Mutations in a nanobody modelled against a Methylocystis bryophila AraC/XylS-type protein

The starting design was a nanobody that sat against helices and loops of its target, an HTH AraC/XylS-type domain-containing protein from Methylocystis bryophila. All structures and outcomes were computed, with binding judged from predicted complexes and never measured.

Starting design: EVQLVESGGGLVQAGGSLRLSCAASGSNSEVLASRWYRQAPGKQRELVASINLIDIPRYVDSVKGRFTISRDNAENTLYLQMNSLKPEDTAVYYCWDLRLGRRFSSYWGQGTQVTVSS

Target: MARTTSSALPIRPTAVFVRGAYALIEANYQKELSITDISAALEIGPYHLMREFRRHIGIPMQALQSQFRVEFGKKLLRQGLPVAEVSLEAGFADQGHFTKRFREIVGAPAAAYQRNSQGVGA

Computed backbone of the complex, before any changes:
């Protein structure tokens, strides 16, 4: 495999670690992810990571994780799982946190979303 | 439970080379970051080299250009290639991994002795 060396366009270091953080969150959103541990794995300061992540991605890392968890939750709700089980499977600490984030992101209560998806699927 | 075992240490004359290996067993979790540390007698353990989450290596100034850290994910093994060895490199060398199972966890090897004679 030939590598383009000195003629390659420079890669901005900031963009590289932001992509790394994004990929880690995307692959592991159900798990407990600490910004401190992510910054340690990248060997950069946590404030620098948070600032550059929001600048490049447009939302904070915790908001991205919540979006992934809620999208997974929508899938489980369509399968008919109870809201309490969905919240835990999606990685939320409790149903209250899941319900709040679901409504903020989806615009409807989780139970209403589930009822609507079951009716349409019949 | 992850277990790390270092090998490849030994006695070498100044100017020589050694390749340290750190084999991991007991888990299929991906390594997120890896490091080599060393501790000379009577001194504090110090970082020598690291590979971070995005595979960028870093080195302390005293080993830059002489040491190379690398990782073989297929063999679950971390390496340290040590060239142009000096008596000052004499130490016990330890590997360290950061992994993500249910949560972030770190693991230490037991160490391997490197002795560089003049």
């Amino acid at each position: 495999m030939a590598r383009t060396t000195s003629s390659a366009l420079p890669i901005r270091p900031t963009a590289v670690f932001v992509r790394g953080a994004y990929a880690l969150i995307e692959a592991n959103y159900q798990k407990e992810l600490s910004i401190t541990d992510i910054s340690a794995a990248l060997e950069i300061g946590p404030y620098h990571l948070m600032r550059e992540f929001r600048r490049h991605i447009g939302i904070p890392m915790q908001a991205l994780q919540s979006q992934f968890r809620v999208e997974f939750g929508k899938k489980l709700l369509r399968q008919g799982l109870p809201v309490a089980e969905v919240s835990l499977e999606a990685g939320f600490a409790d149903q209250g946190h899941f319900t709040k984030r679901f409504r903020e992101i989806v615009g409807a209560p989780a139970a209403a979303y589930q009822r609507n998806s079951q009716g349409v699927g019949a | 439970e992850v277990q790390l075992v270092e090998s490849g240490g030994g006695l070498v004359q100044a100017g020589g080379s050694l390749r340290l290996s750190c084999a991991a067993s007991g888990s299929n979790s991906e390594v997120l970051a890896s490091r080599w540390y060393r501790q000379a007698p009577g001194k504090q353990r110090e970082l020598v080299a690291s590979i971070n989450l995005i595979d960028i290596p870093r080195y302390v100034d005293s080993v830059k250009g002489r040491f190379t850290i690398s990782r073989d994910n297929a063999e679950n093994t971390l390496y340290l290639q040590m060239n142009s060895l000096k008596p000052e490199d004499t130490a016990v060398y330890y590997c360290w991994d950061l992994r993500l199972g249910r949560r972030f966890s770190s693991y230490w090897g037991q160490g391997t002795q490197v002795t560089v004679s003049s």

Numbering is sequential along each chain, and residues are the nanobody's unless marked as the target's. In CDR2, Leu53 and Ile54 covered a hydrophobic helical patch, while Ser50, Asn52 and Arg58 gathered around target Glu43. CDR3 lay across target Asn28, Lys31, Leu33, Asp37 and Ala41. Each mutant was built from and compared with the current lead, initially this design.

(1) Ile54Thr changed a CDR2 residue that rested against target Val16, Phe17 and Leu42. The mutant ranked about the same and was not kept. Thr54 reached only target Val16, while Leu32 gained contact with target Leu24, perhaps offsetting the lost hydrophobic packing.

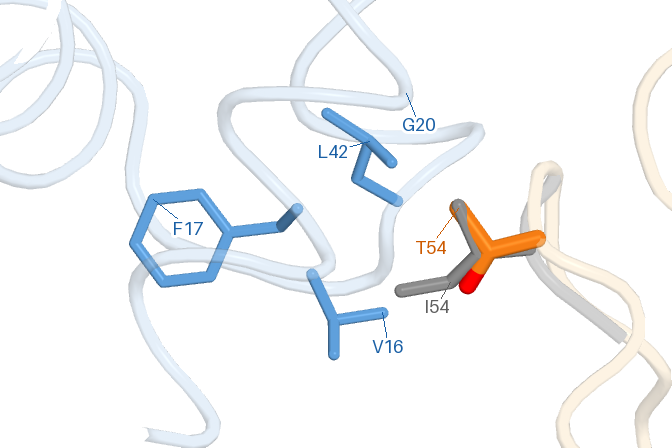
Ile54Thr beside target Val16, Phe17 and Leu42, with the old side chain gray, the new one orange and target residues blue. In every panel, a dashed line is a polar contact in that particular model; a bond that most other predictions lack is treated as absent in the text.

(2) Gly101Ser+Phe104Tyr altered CDR3, where the Gly101 backbone hydrogen-bonded to target Lys31 and Phe104 lay against target Leu33 and Asp37. The pair ranked far worse, and no reliable complex was predicted. The loop may have needed glycine's flexibility, or lacked room for the tyrosine hydroxyl.

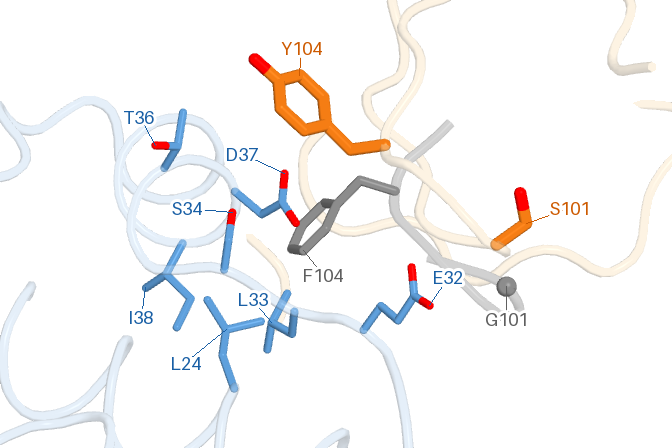
Gly101Ser+Phe104Tyr near target Glu32, Leu33, Asp37 and Ile38.

(3) Ala33Leu+Ser105Arg replaced a CDR1 alanine that grazed target Ala41 and a CDR3 serine with no consistent target contact. This mutant ranked better and became the current lead. Leu33 reached target Glu43, whereas Arg105 also lacked a lasting partner. Extra packing by leucine was a plausible cause, though neither mutation was tested alone.

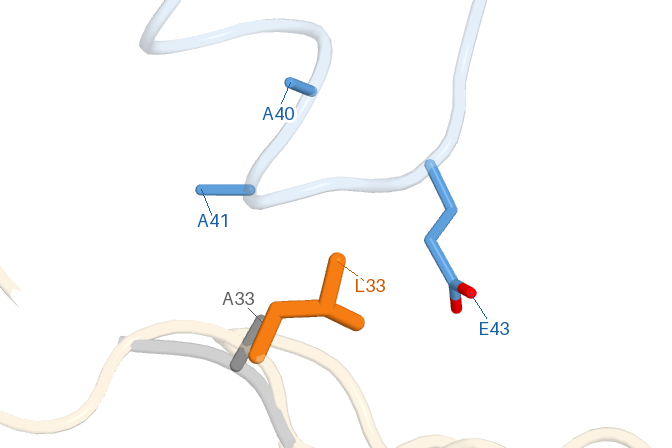
Ala33Leu beside target Ala40, Ala41 and Glu43.

(4) Leu32Val shortened a CDR1 side chain in contact with target Ala41. The ranking improved, and the mutation was carried forward. Val32 kept that contact, while Leu100 reached target Leu24, Arg102 formed a backbone hydrogen bond with target Glu32, and Arg103 settled against the same glutamate. The smaller residue may have let CDR3 seat more closely.

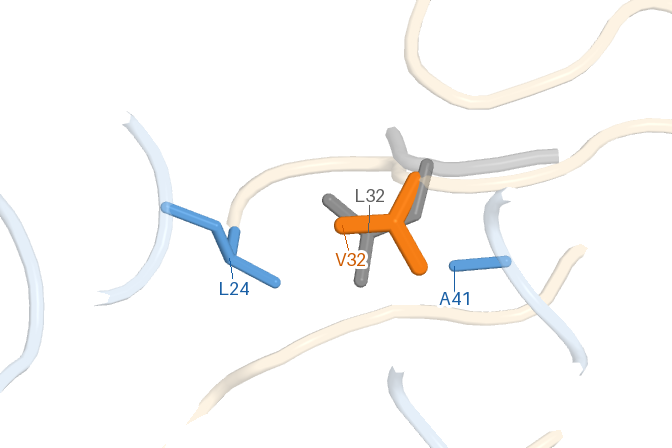
Leu32Val with target Leu24 and Ala41.

(5) Val32Phe+Pro57Ile changed the valine against target Ala41 and a CDR2 proline with no regular target contact. The result ranked far worse, without a dependable binding pose. Phenylalanine may have crowded the site, or losing proline may have loosened CDR2.

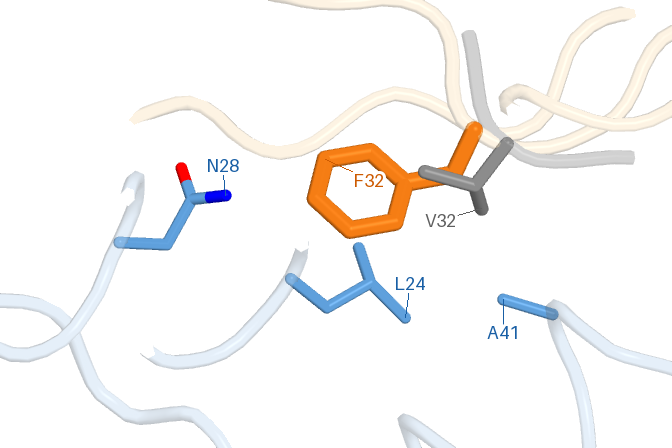
Val32Phe near target Leu24, Asn28 and Ala41.

(6) Arg58Lys exchanged a residue that lay along target Glu43, formed a salt bridge with it and hydrogen-bonded to its backbone. The ranking was essentially unchanged, and arginine was retained. Lys58 kept the packing and the hydrogen bond but not the salt bridge, and Asn52 lost its hydrogen bond to target Glu43. Both lost interactions appeared dispensable.

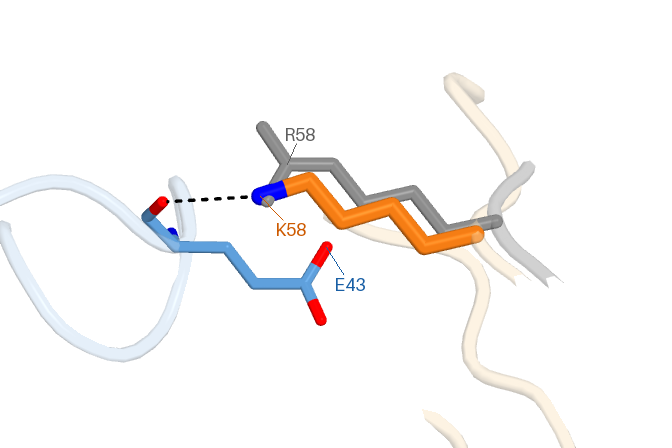
Arg58Lys beside target Glu43.

(7) Ile54Val trimmed the side chain touching target Val16, Phe17 and Leu42. It ranked level with the current lead, which stayed in place. Val54 preserved these contacts, suggesting that isoleucine's extra carbon added little.

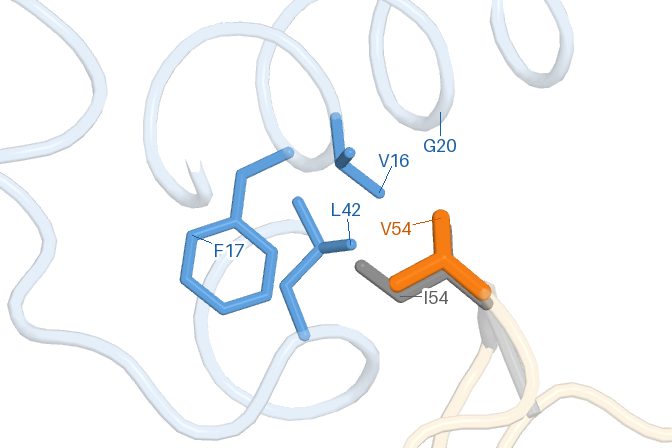
Ile54Val against target Val16, Phe17 and Leu42.

(8) Ile54Met+Leu98Ile combined a change at that same patch with one in CDR3, where Leu98 touched target Ala41. This combination ranked far worse. Met54 lay against target Val16 and Gly20, and Ile98 disengaged, although Phe104 gained target Ala41. Hydrogen bonds were lost from Glu30 to target Asn28, from Asn52 to target Glu43, and between the backbones of Leu53 and target Ala41. Either change in shape could have displaced the loops.

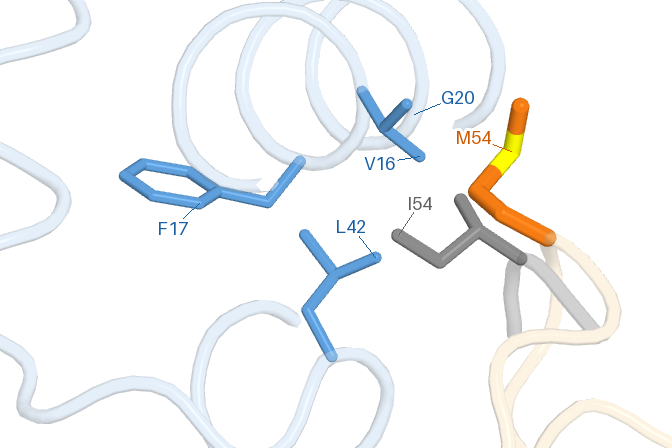
Ile54Met with target Val16, Phe17, Gly20 and Leu42.

(9) Glu30Gln+Ser50Glu replaced hydrogen-bonding partners of target Asn28 (in CDR1) and target Glu43 (in CDR2), respectively. The mutant ranked far worse and could not be placed with confidence. A longer, negatively charged side chain facing target Glu43 was the likelier cause, although Gln30 could not be excluded.

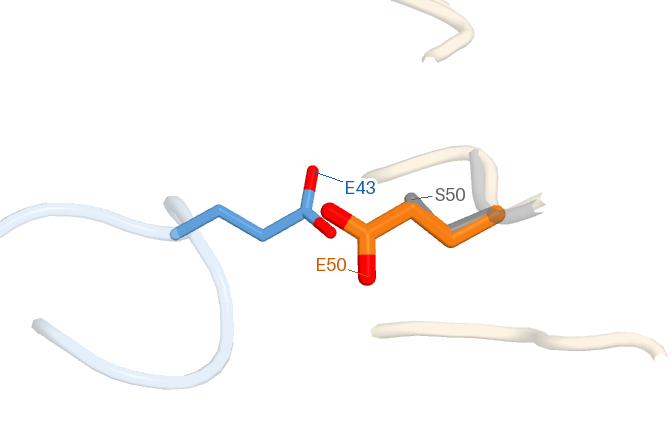
Ser50Glu beside target Glu43, with the mutant laid onto the earlier design's pose.

(10) Leu100Phe+Phe104Ser changed CDR3 residues that both touched target Leu24 and Leu33. Leu100 also met target Asn28 and Lys31, and Phe104 met target Asp37 and Ile38. The ranking fell steeply. Phe100 shifted from target Asn28 and Lys31 to target Asp37 and Ala41, Ser104 made only glancing contact, and Asn52 lost its hold on target Leu42 and Glu43. The relocated ring apparently could not replace the original packing.

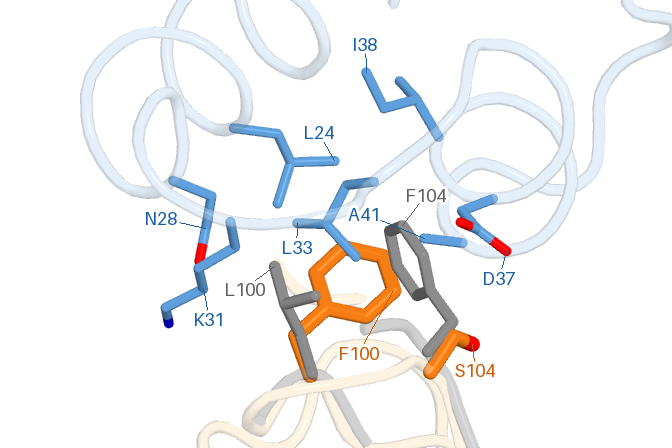
Leu100Phe+Phe104Ser near target Leu24, Leu33, Asp37, Ile38 and Ala41.

(11) Ile56Met+Arg58Lys altered a CDR2 residue that brushed target Glu43 and the arginine salt-bridged to it. The pair ranked neither better nor worse and was set aside. Met56 remained peripheral, and Lys58 again kept its packing and hydrogen bond without the salt bridge.

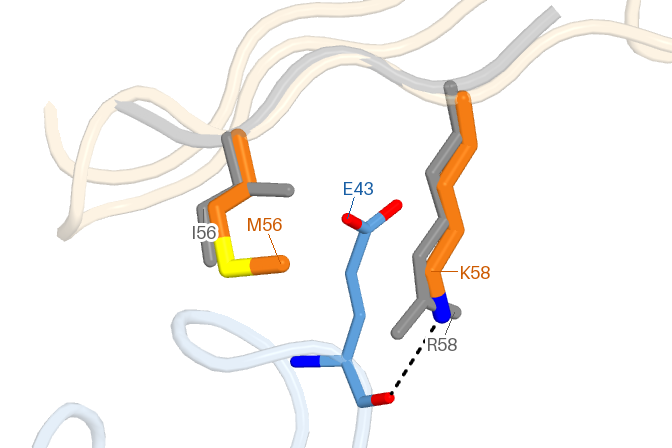
Ile56Met+Arg58Lys beside target Glu43.

(12) Leu33Ala+Arg105Gly removed a leucine now touching target Ala41 and Glu43, and an arginine with no persistent target contact. This mutant ranked far worse, yielding no trustworthy complex. Because earlier designs had docked with Ala33, lost packing seemed an incomplete explanation, and glycine may also have made CDR3 too flexible.

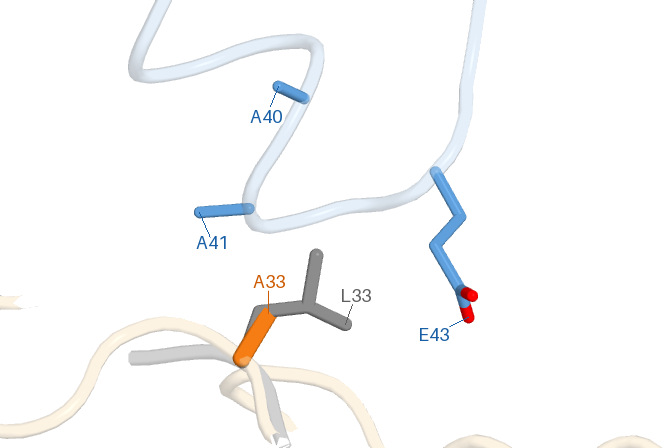
Leu33Ala near target Ala40, Ala41 and Glu43, with the mutant laid onto the earlier design's pose.

(13) Leu33Tyr+Arg102Glu changed the same leucine and the CDR3 arginine whose backbone bonded to that of target Glu32. The pair ranked far below the current lead, and its placement was uncertain. Tyrosine may have been too bulky, or Glu102 may have been repelled by target Glu32.

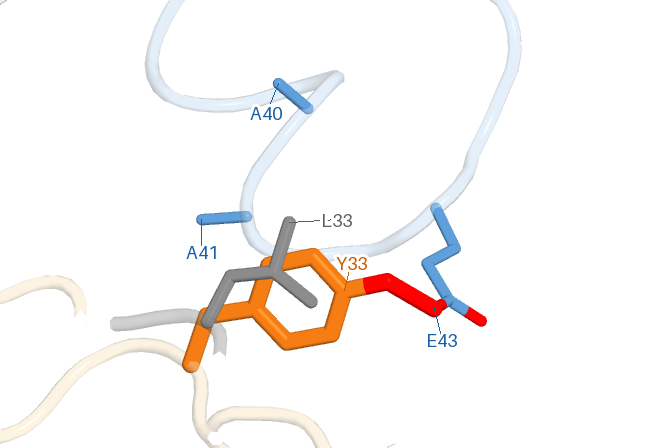
Leu33Tyr near target Ala40, Ala41 and Glu43.

(14) Val32Ser+Ile54Val reduced the side chains against target Ala41 and the hydrophobic patch, respectively. The ranking hardly moved, and neither mutation was adopted. Val54 kept its contacts, but Ser32 only skimmed target Ala41. Glu30 and Asn52 lost hydrogen bonds to target Asn28 and Glu43, and Phe104 left target Leu33. Small size at position 32 seemed to matter more than hydrophobicity.

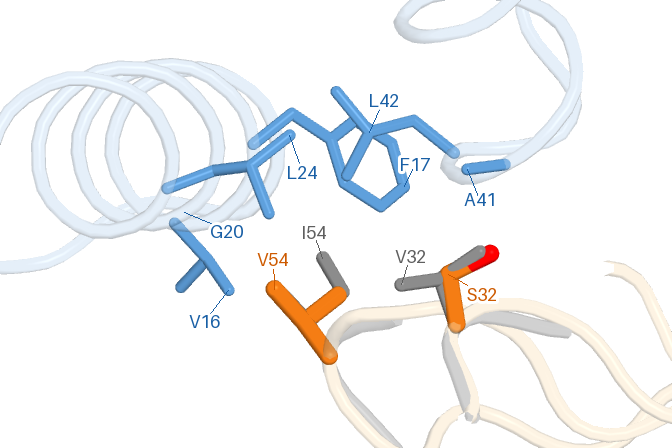
Val32Ser+Ile54Val with target Val16, Phe17, Leu24, Ala41 and Leu42.

(15) Glu30Leu+Leu98Phe replaced the glutamate hydrogen-bonded to target Asn28 and the leucine against target Ala41. The mutant ranked better and took over as the current lead. Leu30 lightly touched target Leu24 and Asn28, Phe98 lay against target Asp37, and Leu100 lost target Leu24. The larger ring or the removed charge may have helped, but the contacts did not clearly explain the gain.

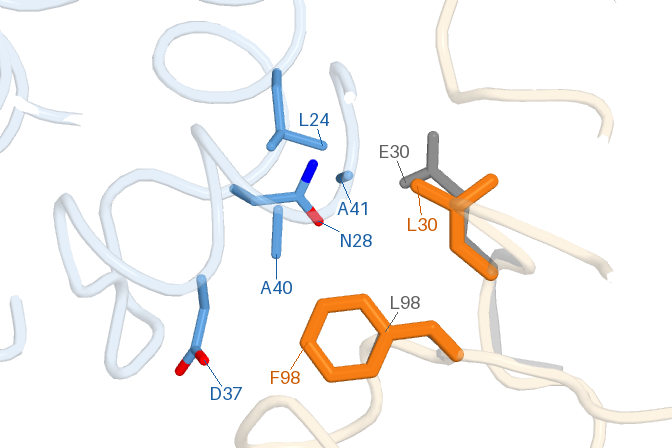
Glu30Leu+Leu98Phe near target Leu24, Asn28, Asp37 and Ala41.

(16) Asn52Ser+Phe104Leu shortened the asparagine hydrogen-bonded to target Glu43 and the target Leu42 backbone, and removed the ring against target Leu33, Asp37 and Ile38. A much worse ranking followed. Ser52 merely grazed target Ala41, Leu104 retained only target Asp37, and Leu53 lost target Ala41 and Leu42, including its backbone hydrogen bond. A new salt bridge from Arg35 to target Glu43 apparently could not compensate for weakening both loops' contacts.

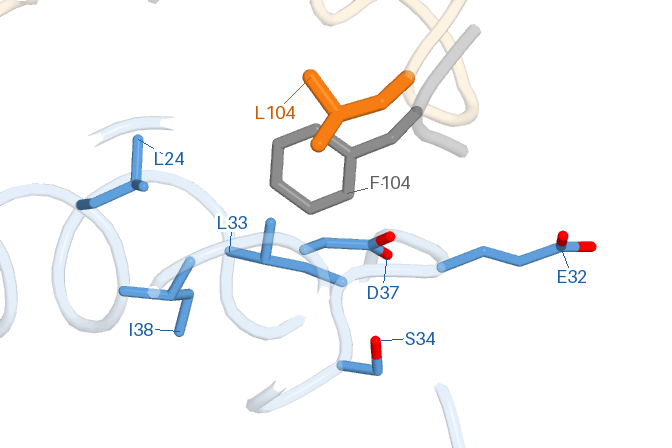
Phe104Leu with target Leu33, Asp37 and Ile38.

(17) Ser50Phe replaced the small hydroxyl side chain hydrogen-bonded to target Glu43. It ranked far worse, and no credible pose emerged. The ring could not supply that bond and probably crowded the glutamate.

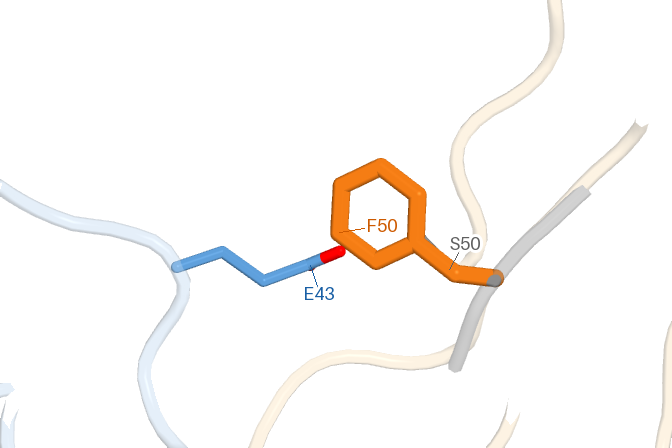
Ser50Phe beside target Glu43, with the mutant laid onto the earlier design's pose.

The best design was mutant 15, which carried Glu30Leu+Leu32Val+Ala33Leu+Leu98Phe+Ser105Arg. It ranked far better than the starting design and had a confidently predicted interface, including a salt bridge between Arg103 and target Glu32.

Final design: EVQLVESGGGLVQAGGSLRLSCAASGSNSLVVLSRWYRQAPGKQRELVASINLIDIPRYVDSVKGRFTISRDNAENTLYLQMNSLKPEDTAVYYCWDFRLGRRFRSYWGQGTQVTVSS

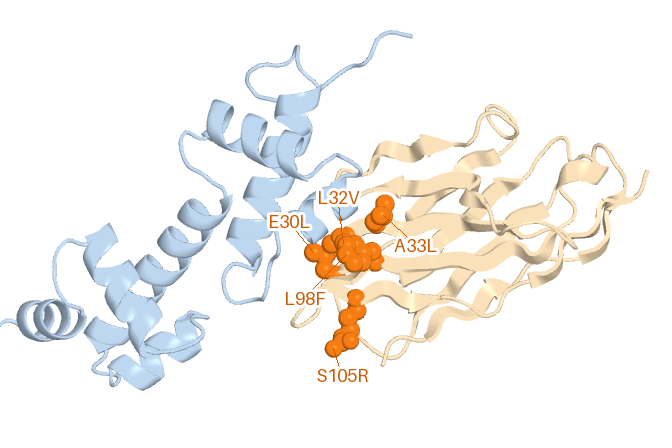
The whole final complex, with the target pale blue, the nanobody pale orange and side chains that differ from the start as orange spheres.

Around target Glu43, the predictions favored a small hydrogen-bonding residue at position 50, with Asn52 and Leu53 bonding to the nearby target backbone and Leu53 also covering target Leu24, Ala41 and Leu42. Position 58 accepted arginine or lysine. The patch at target Val16, Phe17 and Leu42 accepted a beta-branched residue at position 54, whether isoleucine, valine or threonine. In CDR1, the predictions favored a compact residue at 32 and, less certainly, leucine at 30 and 33. In CDR3, they favored Leu100 and Phe104 over target Leu33, Phe98 against target Asp37, and Gly101, Arg102 and Arg103 along target Lys31 and Glu32.

The clearest thing to avoid was bulk at position 50. The predictions also disfavored acidic residues facing target Glu32 or Glu43, aromatic rings at 32 or 33, and smaller side chains at 52 or 104, although each of these was seen only alongside another mutation.